# Tuning a minibinder against a hemerythrin-like protein

The target is a hemerythrin-like metal-binding protein from Pseudomonadota. Its binding site is a mostly helical surface with adjoining loops, mixing nonpolar side chains, threonines and charged residues. The binder has 67 residues and presents two helices joined by a loop.

Target sequence: MTIIEKAATPIVGYEPIDNDHDEFISLLNKLETADNATFPALFQQLYEQTEQHFDRENQLMQQFSFPGVTDHKGEHQRVLGEFKQFKSRVDKGLIAFGRSFVKDRLPQWFGLHVTTMDTALATHINMQSDA

Starting binder sequence: QSRAQQLILEALSLIAEYMRVKRESERANGGKDFPDAPKYMRKMEKIAARSLEVLRLFRRAYKAEKQ

Predicted complex (target, then binder):
């Protein structure tokens, strides 16, 4: 199974971010079983959820003066740009590109990003809130 | 420096190393963010796992040092 394994994706400990991750995983699971007729709409939903999640994290990094903001925002921009390229192909009816993206590329990135960058951000937020 | 301070600095250093490896992978993959090379994926996974463990140790040390 290549859907994001919930045991391999940590809870970062800041509820708004953890909720976004749950929604992301839920949409990925729906995309795995979506037929070609429903896939483009679900792919668009995943793109919008990802964009909103990244915007929320970017705002939090600014609010809490997160020292890793430049690398984290840069990664968000790169992922959205690539995501948009795959979305363009899906919108033209090239569904297989979208299926490959959501099956292999996106889950691998998500697991690593959550484990490293989102976990560090959540840790920083929680430390600052206790101060 | 306290143990918690040492651990958070180690975690930040690991995340910087993770980003360095990721950028190397992107250059090898024509600038794309999703590398296909298993070598880079294995290295990034190893660093990510270590960073997570260090952050878990940090949270434990921070809680113990907080009154």
């Amino acid at each position: 199974m290549t859907i994001i394994e919930k045991a391999a994706t940590p809870i970062v400990g800041y509820e708004p971010i953890d909720n976004d991750h749950d929604e992301f995983i839920s949409l990925l699971n729906k995309l795995e079983t979506a037929d070609n007729a429903t896939f483009p709409a679900l792919f668009q939903q995943l793109y919008e959820q990802t964009e909103q999640h990244f915007d929320r994290e970017n705002q939090l990094m600014q609010q809490f003066s997160f020292p890793g903001v430049t690398d984290h925002k840069g990664e968000h921009q790169r992922v959205l740009g690539e995501f948009k390229q795959f979305k363009s192909r899906v919108d033209k009816g090239l569904i297989a590109f979208g299926r490959s993206f959501v099956k292999d590329r996106l889950p691998q990135w998500f697991g690593l990003h959550v484990t490293t960058m989102d976990t560090a951000l959540a840790t920083h937020i929680n430390m600052q809130s206790d101060a | 420096q306290s143990r918690a301070q040492q651990l958070i600095l180690e975690a930040l250093s690991l995340i910087a190393e993770y980003m360095r490896v990721k950028r190397e992978s992107e250059r090898a993959n024509g600038g794309k963010d999703f590398p296909d090379a298993p070598k880079y994926m294995r290295k990034m996974e190893k660093i990510a796992a270590r960073s997570l463990e260090v952050l878990r140790l940090f949270r434990r040390a921070y809680k113990a040092e907080k009154q």

All structures and binding changes here are computed predictions, unconfirmed by experiment. Each variant mutates the working design, the best binder so far, and is compared with it.

## Met19 to Arg

Met19, in the binder's first helix, rests against target Asp71 and Met117. Does arginine suit a spot beside an aspartate?

The mutation is predicted to be strongly deleterious, and no reliable bound arrangement emerges. Methionine's nonpolar packing probably matters more than a possible charge pair.

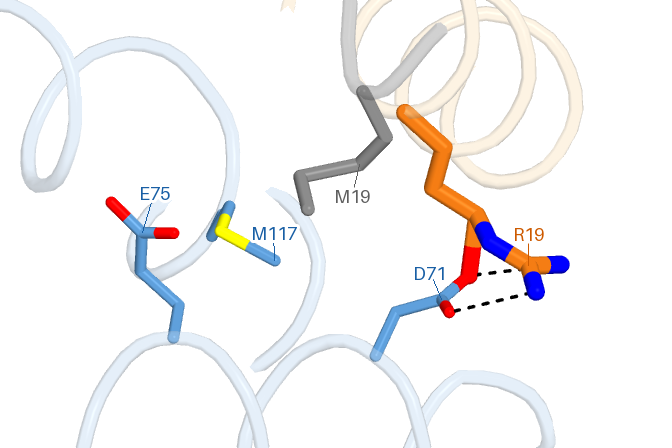
Met19 to Arg near target Asp71, Glu75 and Met117, with the old side chain gray, the new one orange and target residues blue. In every panel, a dashed line is a polar contact in that particular model; the text follows the consensus of the predictions, so the two can differ.

## Leu52 to Val

Leu52, in the binder's second helix, touches target Pro10 and Thr115. What happens with valine there?

This variant is predicted to bind more weakly, and its placement is uncertain. Valine is shorter and less comfortable in helices, and either trait could be responsible.

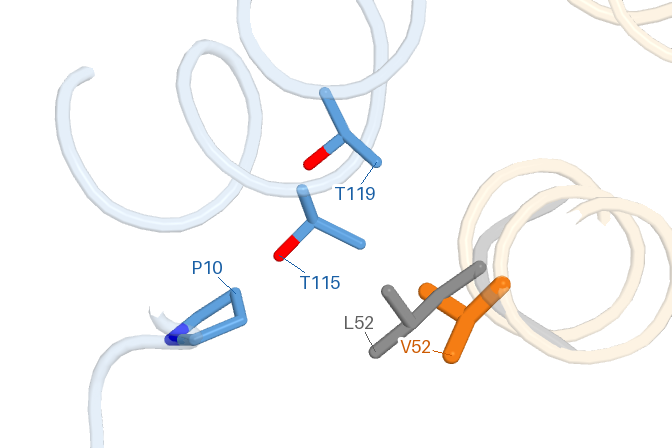
Leu52 to Val beside target Pro10, Thr115 and Thr119.

## Phe34 to Tyr

Phe34, in the binder's loop, lies against target Trp109. How does adding a hydroxyl change things?

Tyrosine is predicted to be beneficial and joins the working design. The ring now meets target Arg105 instead, a charged neighbor that may suit a more polar aromatic.

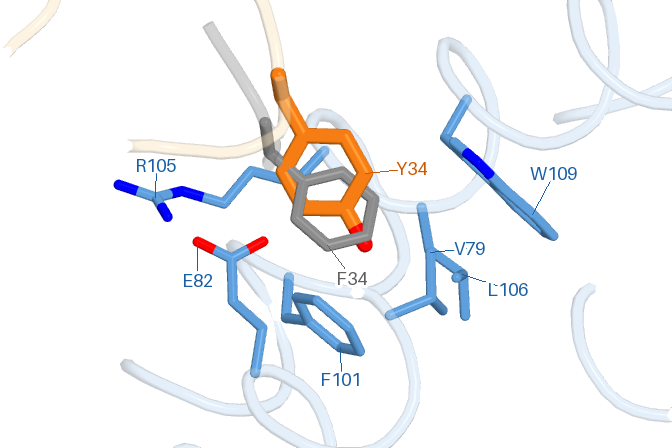
Phe34 to Tyr among target Glu82, Phe101, Arg105 and Trp109.

## Leu52 to Ala and Arg59 to Leu

Leu52 now contacts target Pro10, Thr115 and Thr119. Farther along the helix, Arg59 hydrogen-bonds to target Thr123 and the backbones of Val12 and Thr119. How do alanine and leucine fare in their places?

By the model, the variant is far less likely to bind, and it finds no dependable position. Lost packing and lost hydrogen bonds could both contribute.

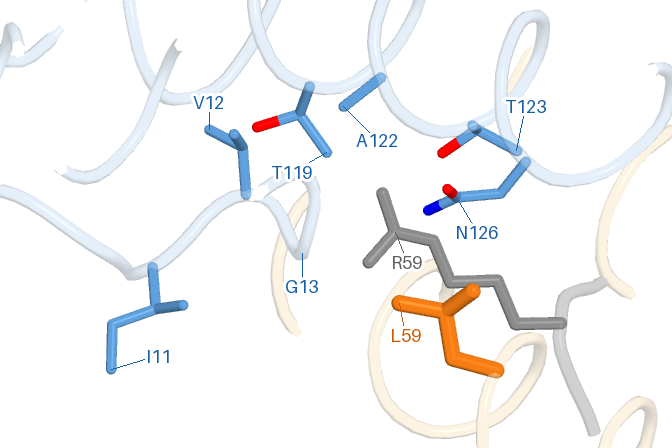
Arg59 to Leu with target Val12, Thr119 and Thr123.

## Asp36 to Ile and Lys66 to Arg

Binder loop residue Asp36 has no steady partner, while Lys66, near the chain's end, touches target Asp130 and hydrogen-bonds to its backbone. What follows from isoleucine and arginine here?

The variant is predicted to bind much more tightly, and both mutations are kept. Ile36 grazes target Gln108, and Arg66 preserves the lysine's contacts. Binder Ile15 gains target Met117, and binder Asp33 is no longer close to target Glu75. Reduced repulsion between acids may help, but neither mutation can be credited alone.

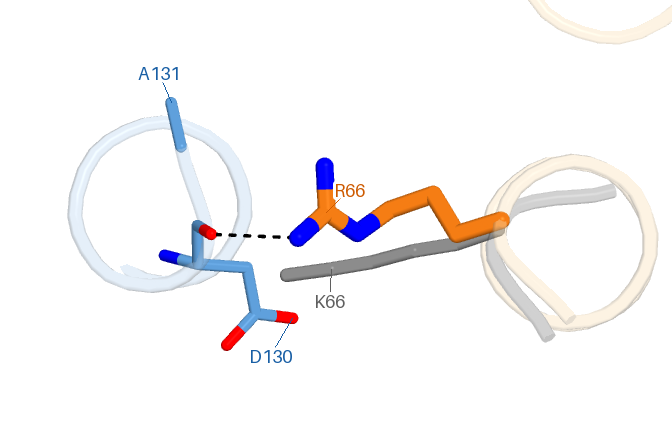
Lys66 to Arg beside target Asp130 and Ala131.

## Tyr34 to His and Ile36 to Met

Tyr34 leans on target Arg105, and Ile36 just reaches target Gln108. How does the loop respond to histidine and methionine?

The pair is predicted to be strongly deleterious, with no trustworthy model of the complex. The smaller ring may pack less well, though the two effects cannot be separated.

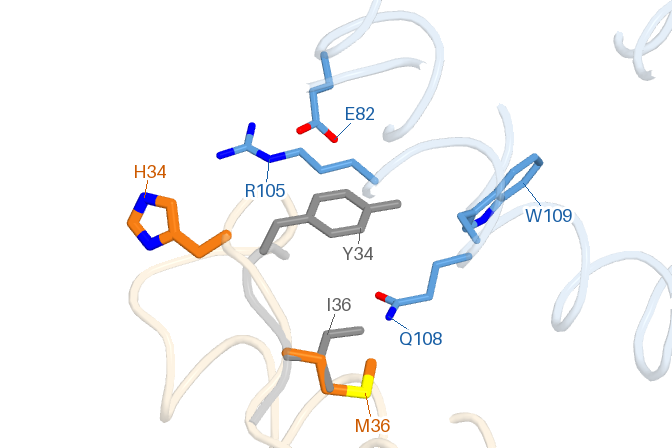
Tyr34 to His and Ile36 to Met, overlaid on the earlier design's pose, near target Arg105, Gln108 and Trp109.

## Met19 to Tyr

Met19 now fits against target Asp71, Glu75 and Met117. What does an aromatic ring do here?

Predicted binding is much weaker. Tyr19 hydrogen-bonds to target Thr116 but leaves Asp71, and binder Lys22 loses its salt bridge to target Glu75. Together with the arginine result, this suggests that the position favors a slim, uncharged side chain.

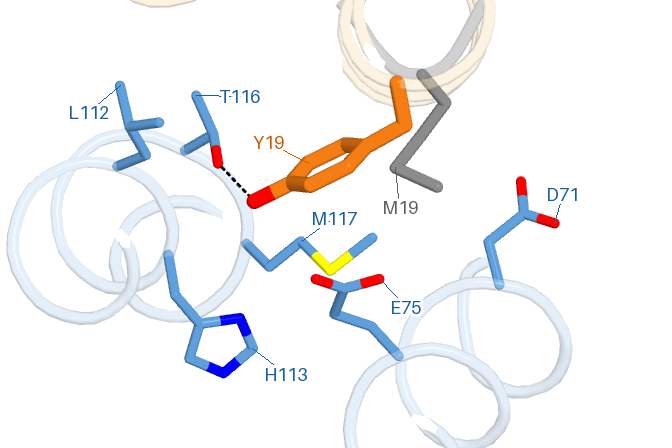
Met19 to Tyr among target Asp71, Glu75, Thr116 and Met117.

## Met41 to Ser

Met41, in the binder's second helix, lies across target Gln108 and Leu112. How does a small polar serine compare?

The model makes this variant far less likely to bind and cannot place it reliably. Lost packing is only a tentative explanation, since serine also introduces a hydroxyl.

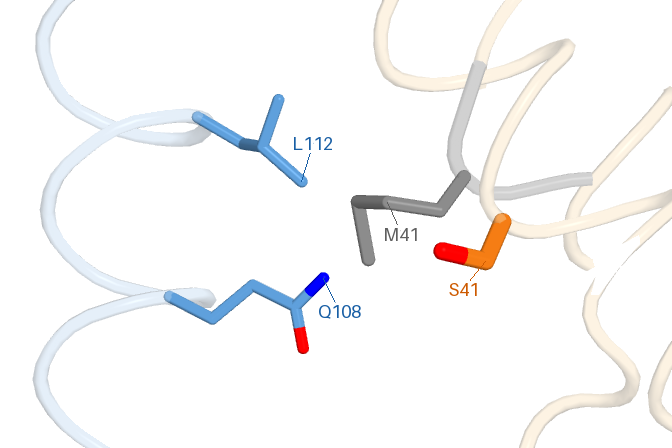
Met41 to Ser beside target Gln108 and Leu112.

## Arg59 to Leu

Arg59 hydrogen-bonds to target Val12, Thr119 and Thr123. What does leucine do when it is the only mutation?

It is predicted to be deleterious. Leu59 merely brushes target Thr123 and Asn126, and binder Asp33 again sits near target Glu75. The likely cost is the hydrogen bonding, which a hydrocarbon side chain cannot supply.

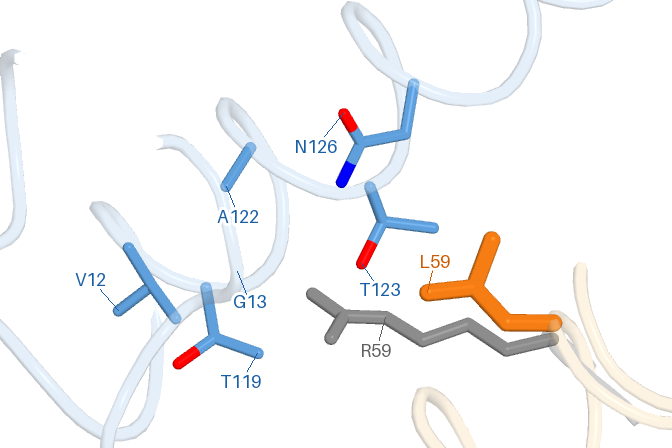
Arg59 to Leu near target Val12, Thr119, Thr123 and Asn126.

## Leu52 to Ala

Leu52 sits among target Pro10, Thr115 and Thr119. And what about alanine on its own?

The variant is predicted to bind more weakly. Ala52 hardly reaches target Thr115, and binder Arg59 loses its bonds to the target backbone. Leucine seems both to fill space and to help hold that arginine near its partners.

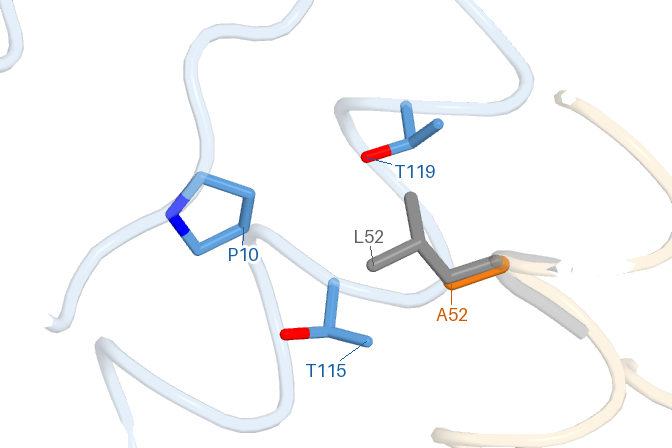
Leu52 to Ala with target Pro10, Thr115 and Thr119.

## Leu52 to Arg

How does a long, charged arginine compare with Leu52 against the same proline and threonines of the target?

It is predicted to be strongly deleterious. Arg52 retains only target Pro10, and binder Arg59 again loses its backbone bonds. Length alone appears insufficient, and leucine's shape and nonpolar tip probably matter too.

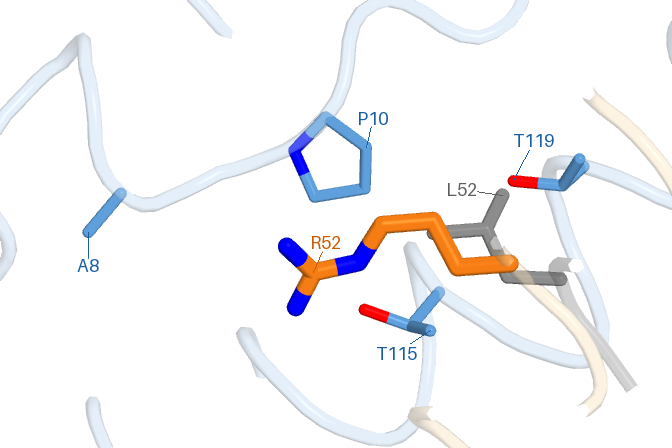
Leu52 to Arg near target Ala8, Pro10, Thr115 and Thr119.

## Arg59 to Lys and Tyr62 to Phe

Arg59 links target Val12, Thr119 and Thr123, while binder Tyr62 touches target Met127 and hydrogen-bonds to its backbone. What comes of swapping each for a close chemical relative?

By the model, binding is far less likely. Lys59 keeps only the hydrogen bond to target Val12, and Phe62 packs without bonding. Lysine lacks arginine's spread of donors and phenylalanine lacks the hydroxyl, so either may contribute.

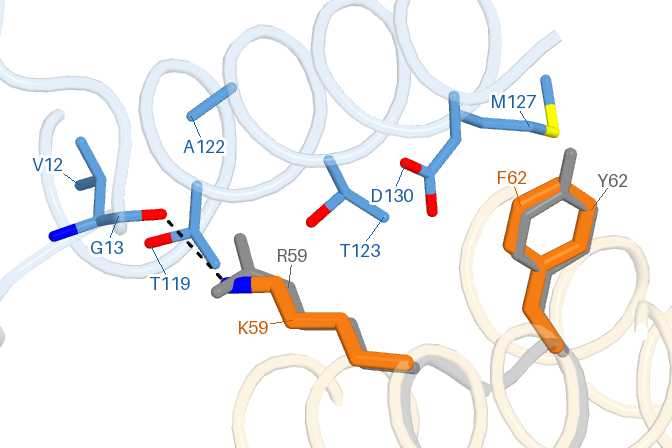
Arg59 to Lys and Tyr62 to Phe with target Val12, Thr119, Thr123 and Met127.

## Met41 to Phe and Met44 to Val

Met41 contacts target Gln108 and Leu112, and binder Met44 skims that same leucine. How do the stiffer phenylalanine and valine fare?

The pair is predicted to be deleterious. Val44 settles against target Leu112, but Phe41 trades its partners for target Met1. The binder's first helix gains some contacts, while its Ile15 loses target Thr116 and loop residue Tyr34 loses target Arg105. The binder may have shifted unfavorably, through either mutation.

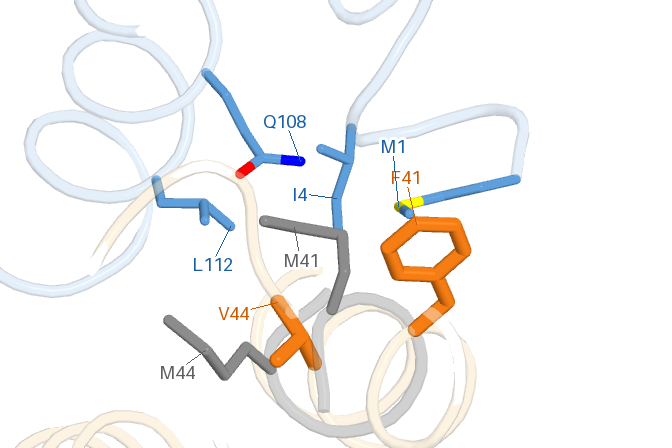
Met41 to Phe and Met44 to Val near target Met1, Ile4, Gln108 and Leu112.

## Ile15 to Ala

Ile15, in the binder's first helix, presses on target Thr116 and Met117. What happens when it shrinks to alanine?

The variant is predicted to bind more tightly and becomes the working design. Ala15 keeps target Met117, binder Ile8 gains target Thr123 and Met127, and binder Ala11 gains target Ala120, although binder Leu52 and Leu55 lose some packing. Less bulk plausibly lets the first helix lie closer.

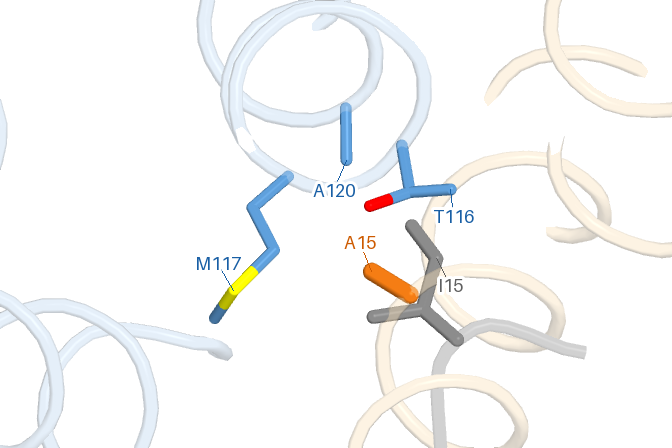
Ile15 to Ala beside target Thr116, Met117 and Ala120.

## Ile8 to Ser

Ile8, earlier in that helix, now touches target Thr123 and Met127. Does serine suit this setting?

It is predicted to be beneficial and is carried forward. Ser8 hydrogen-bonds to target Thr123 and the backbone of His124, while binder Leu55 and Tyr62 gain target Pro10 and Asn126, respectively. A small hydroxyl side chain probably matches these polar groups better.

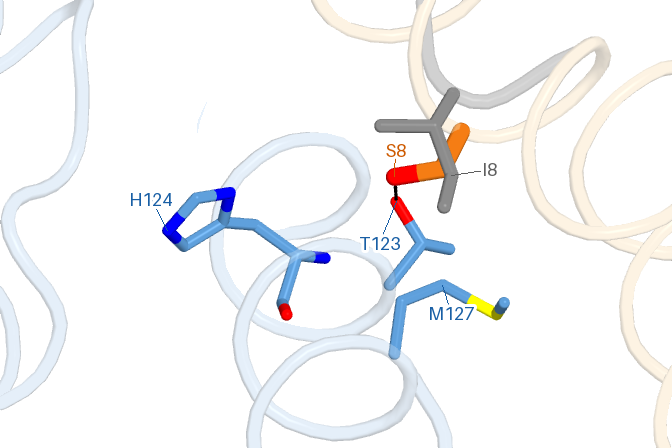
Ile8 to Ser with target Thr123, His124 and Met127.

## Phe58 to Ser

Phe58, in the binder's second helix, covers target Thr123, Asn126 and Met127. What does serine do at this nearby position?

Binding is predicted to weaken. Ser58 scarcely meets target Thr123, binder Ser8 loses its hydrogen bonds, and binder Ala4 leaves target Met127. The ring may help seat both helices.

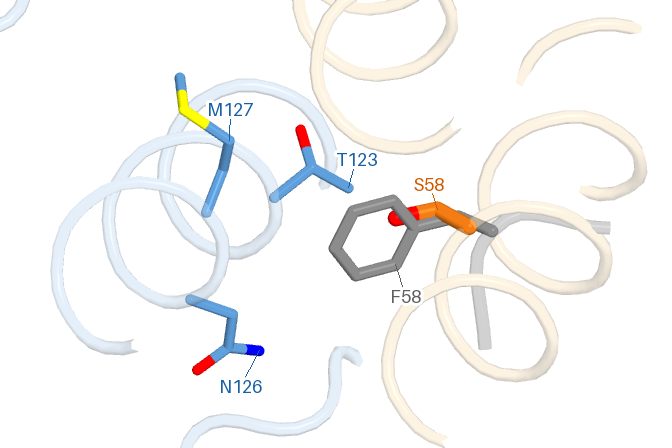
Phe58 to Ser beside target Thr123, Asn126 and Met127.

## Met41 to Gly

Met41 still rests on target Gln108 and Leu112. What if glycine removes the side chain entirely?

The mutation is predicted to be roughly neutral, and methionine stays. Gly41 makes no lasting target contact, so lost packing alone cannot readily account for the serine result. The working design has changed since then, but the contacts do not explain the difference.

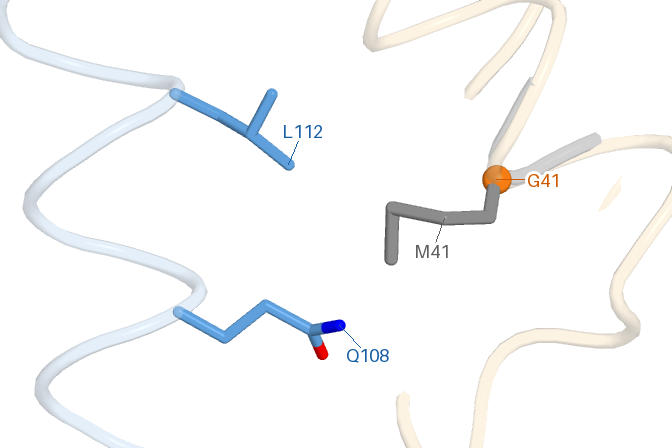
Met41 to Gly near target Gln108 and Leu112.

## Phe58 to Gln

Phe58 spans target Thr123, Asn126 and Met127. How does glutamine, polar but longer than serine, compare?

The variant is less likely to bind, by the model. Gln58 touches target Thr123 and hydrogen-bonds to its backbone but misses the other partners, and binder Leu55 loses target Pro10. The new bond apparently cannot replace the ring's broad coverage.

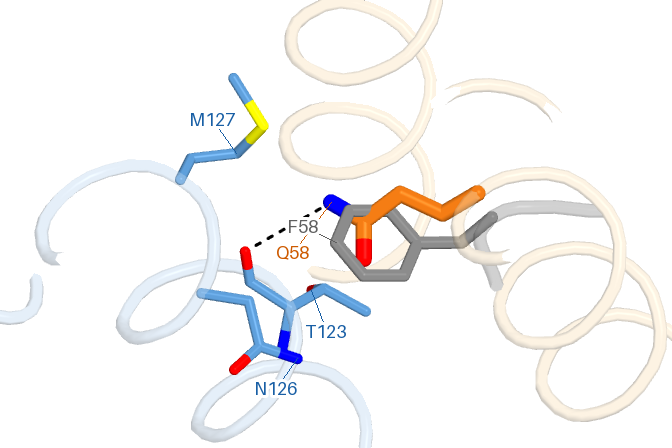
Phe58 to Gln with target Thr123, Asn126 and Met127.

## The resulting design

The best design overall carries Ile8 to Ser, Ile15 to Ala, Phe34 to Tyr, Asp36 to Ile and Lys66 to Arg. It is predicted to bind much more tightly than the starting binder.

Final binder sequence: QSRAQQLSLEALSLAAEYMRVKRESERANGGKDYPIAPKYMRKMEKIAARSLEVLRLFRRAYKAERQ

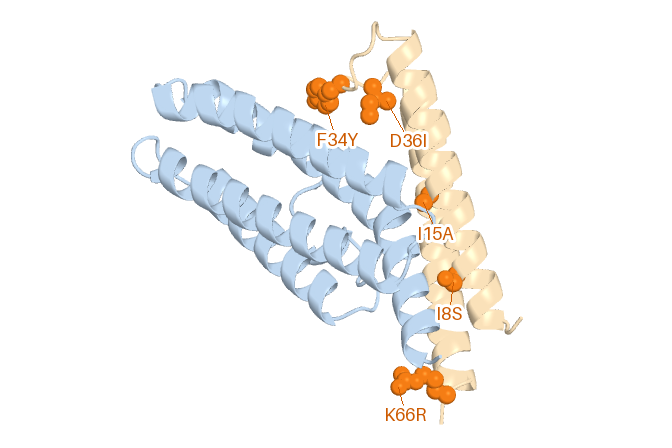
The whole final complex, with the target pale blue, the binder pale orange and side chains that differ from the start as orange spheres.

## What this target wants from a binder

On the binder's second helix, the predictions favor leucine at 52 against target Pro10 and an aromatic ring at 58 over target Thr123, Asn126 and Met127. They favor arginine at 59 for bonding to the target backbone, at Ile11 in the final model. Binder Tyr62 adds hydrogen bonds to target Asn126 and Asp130, though it is never varied alone.

On the first helix, they favor small residues at 8 and 15: serine toward target Thr123 and His124, and alanine toward target Met117. Flexible methionine suits position 19, beside the salt bridges from binder Lys22 and Arg23 to target Glu75 and Asp71. In the loop, tyrosine at 34 is preferred against target Arg105. Binder Ile36 and Arg66 are favored as a pair, although neither holds a steady target contact in the final model.

The predictions argue against arginine or tyrosine at 19, shorter or charged residues at 52, smaller polar residues at 58, and leucine at 59. Position 41 remains ambiguous, with methionine the cautious choice. Each side chain is best judged by its effect on the whole modelled interface, since a new hydrogen bond can come with larger losses nearby.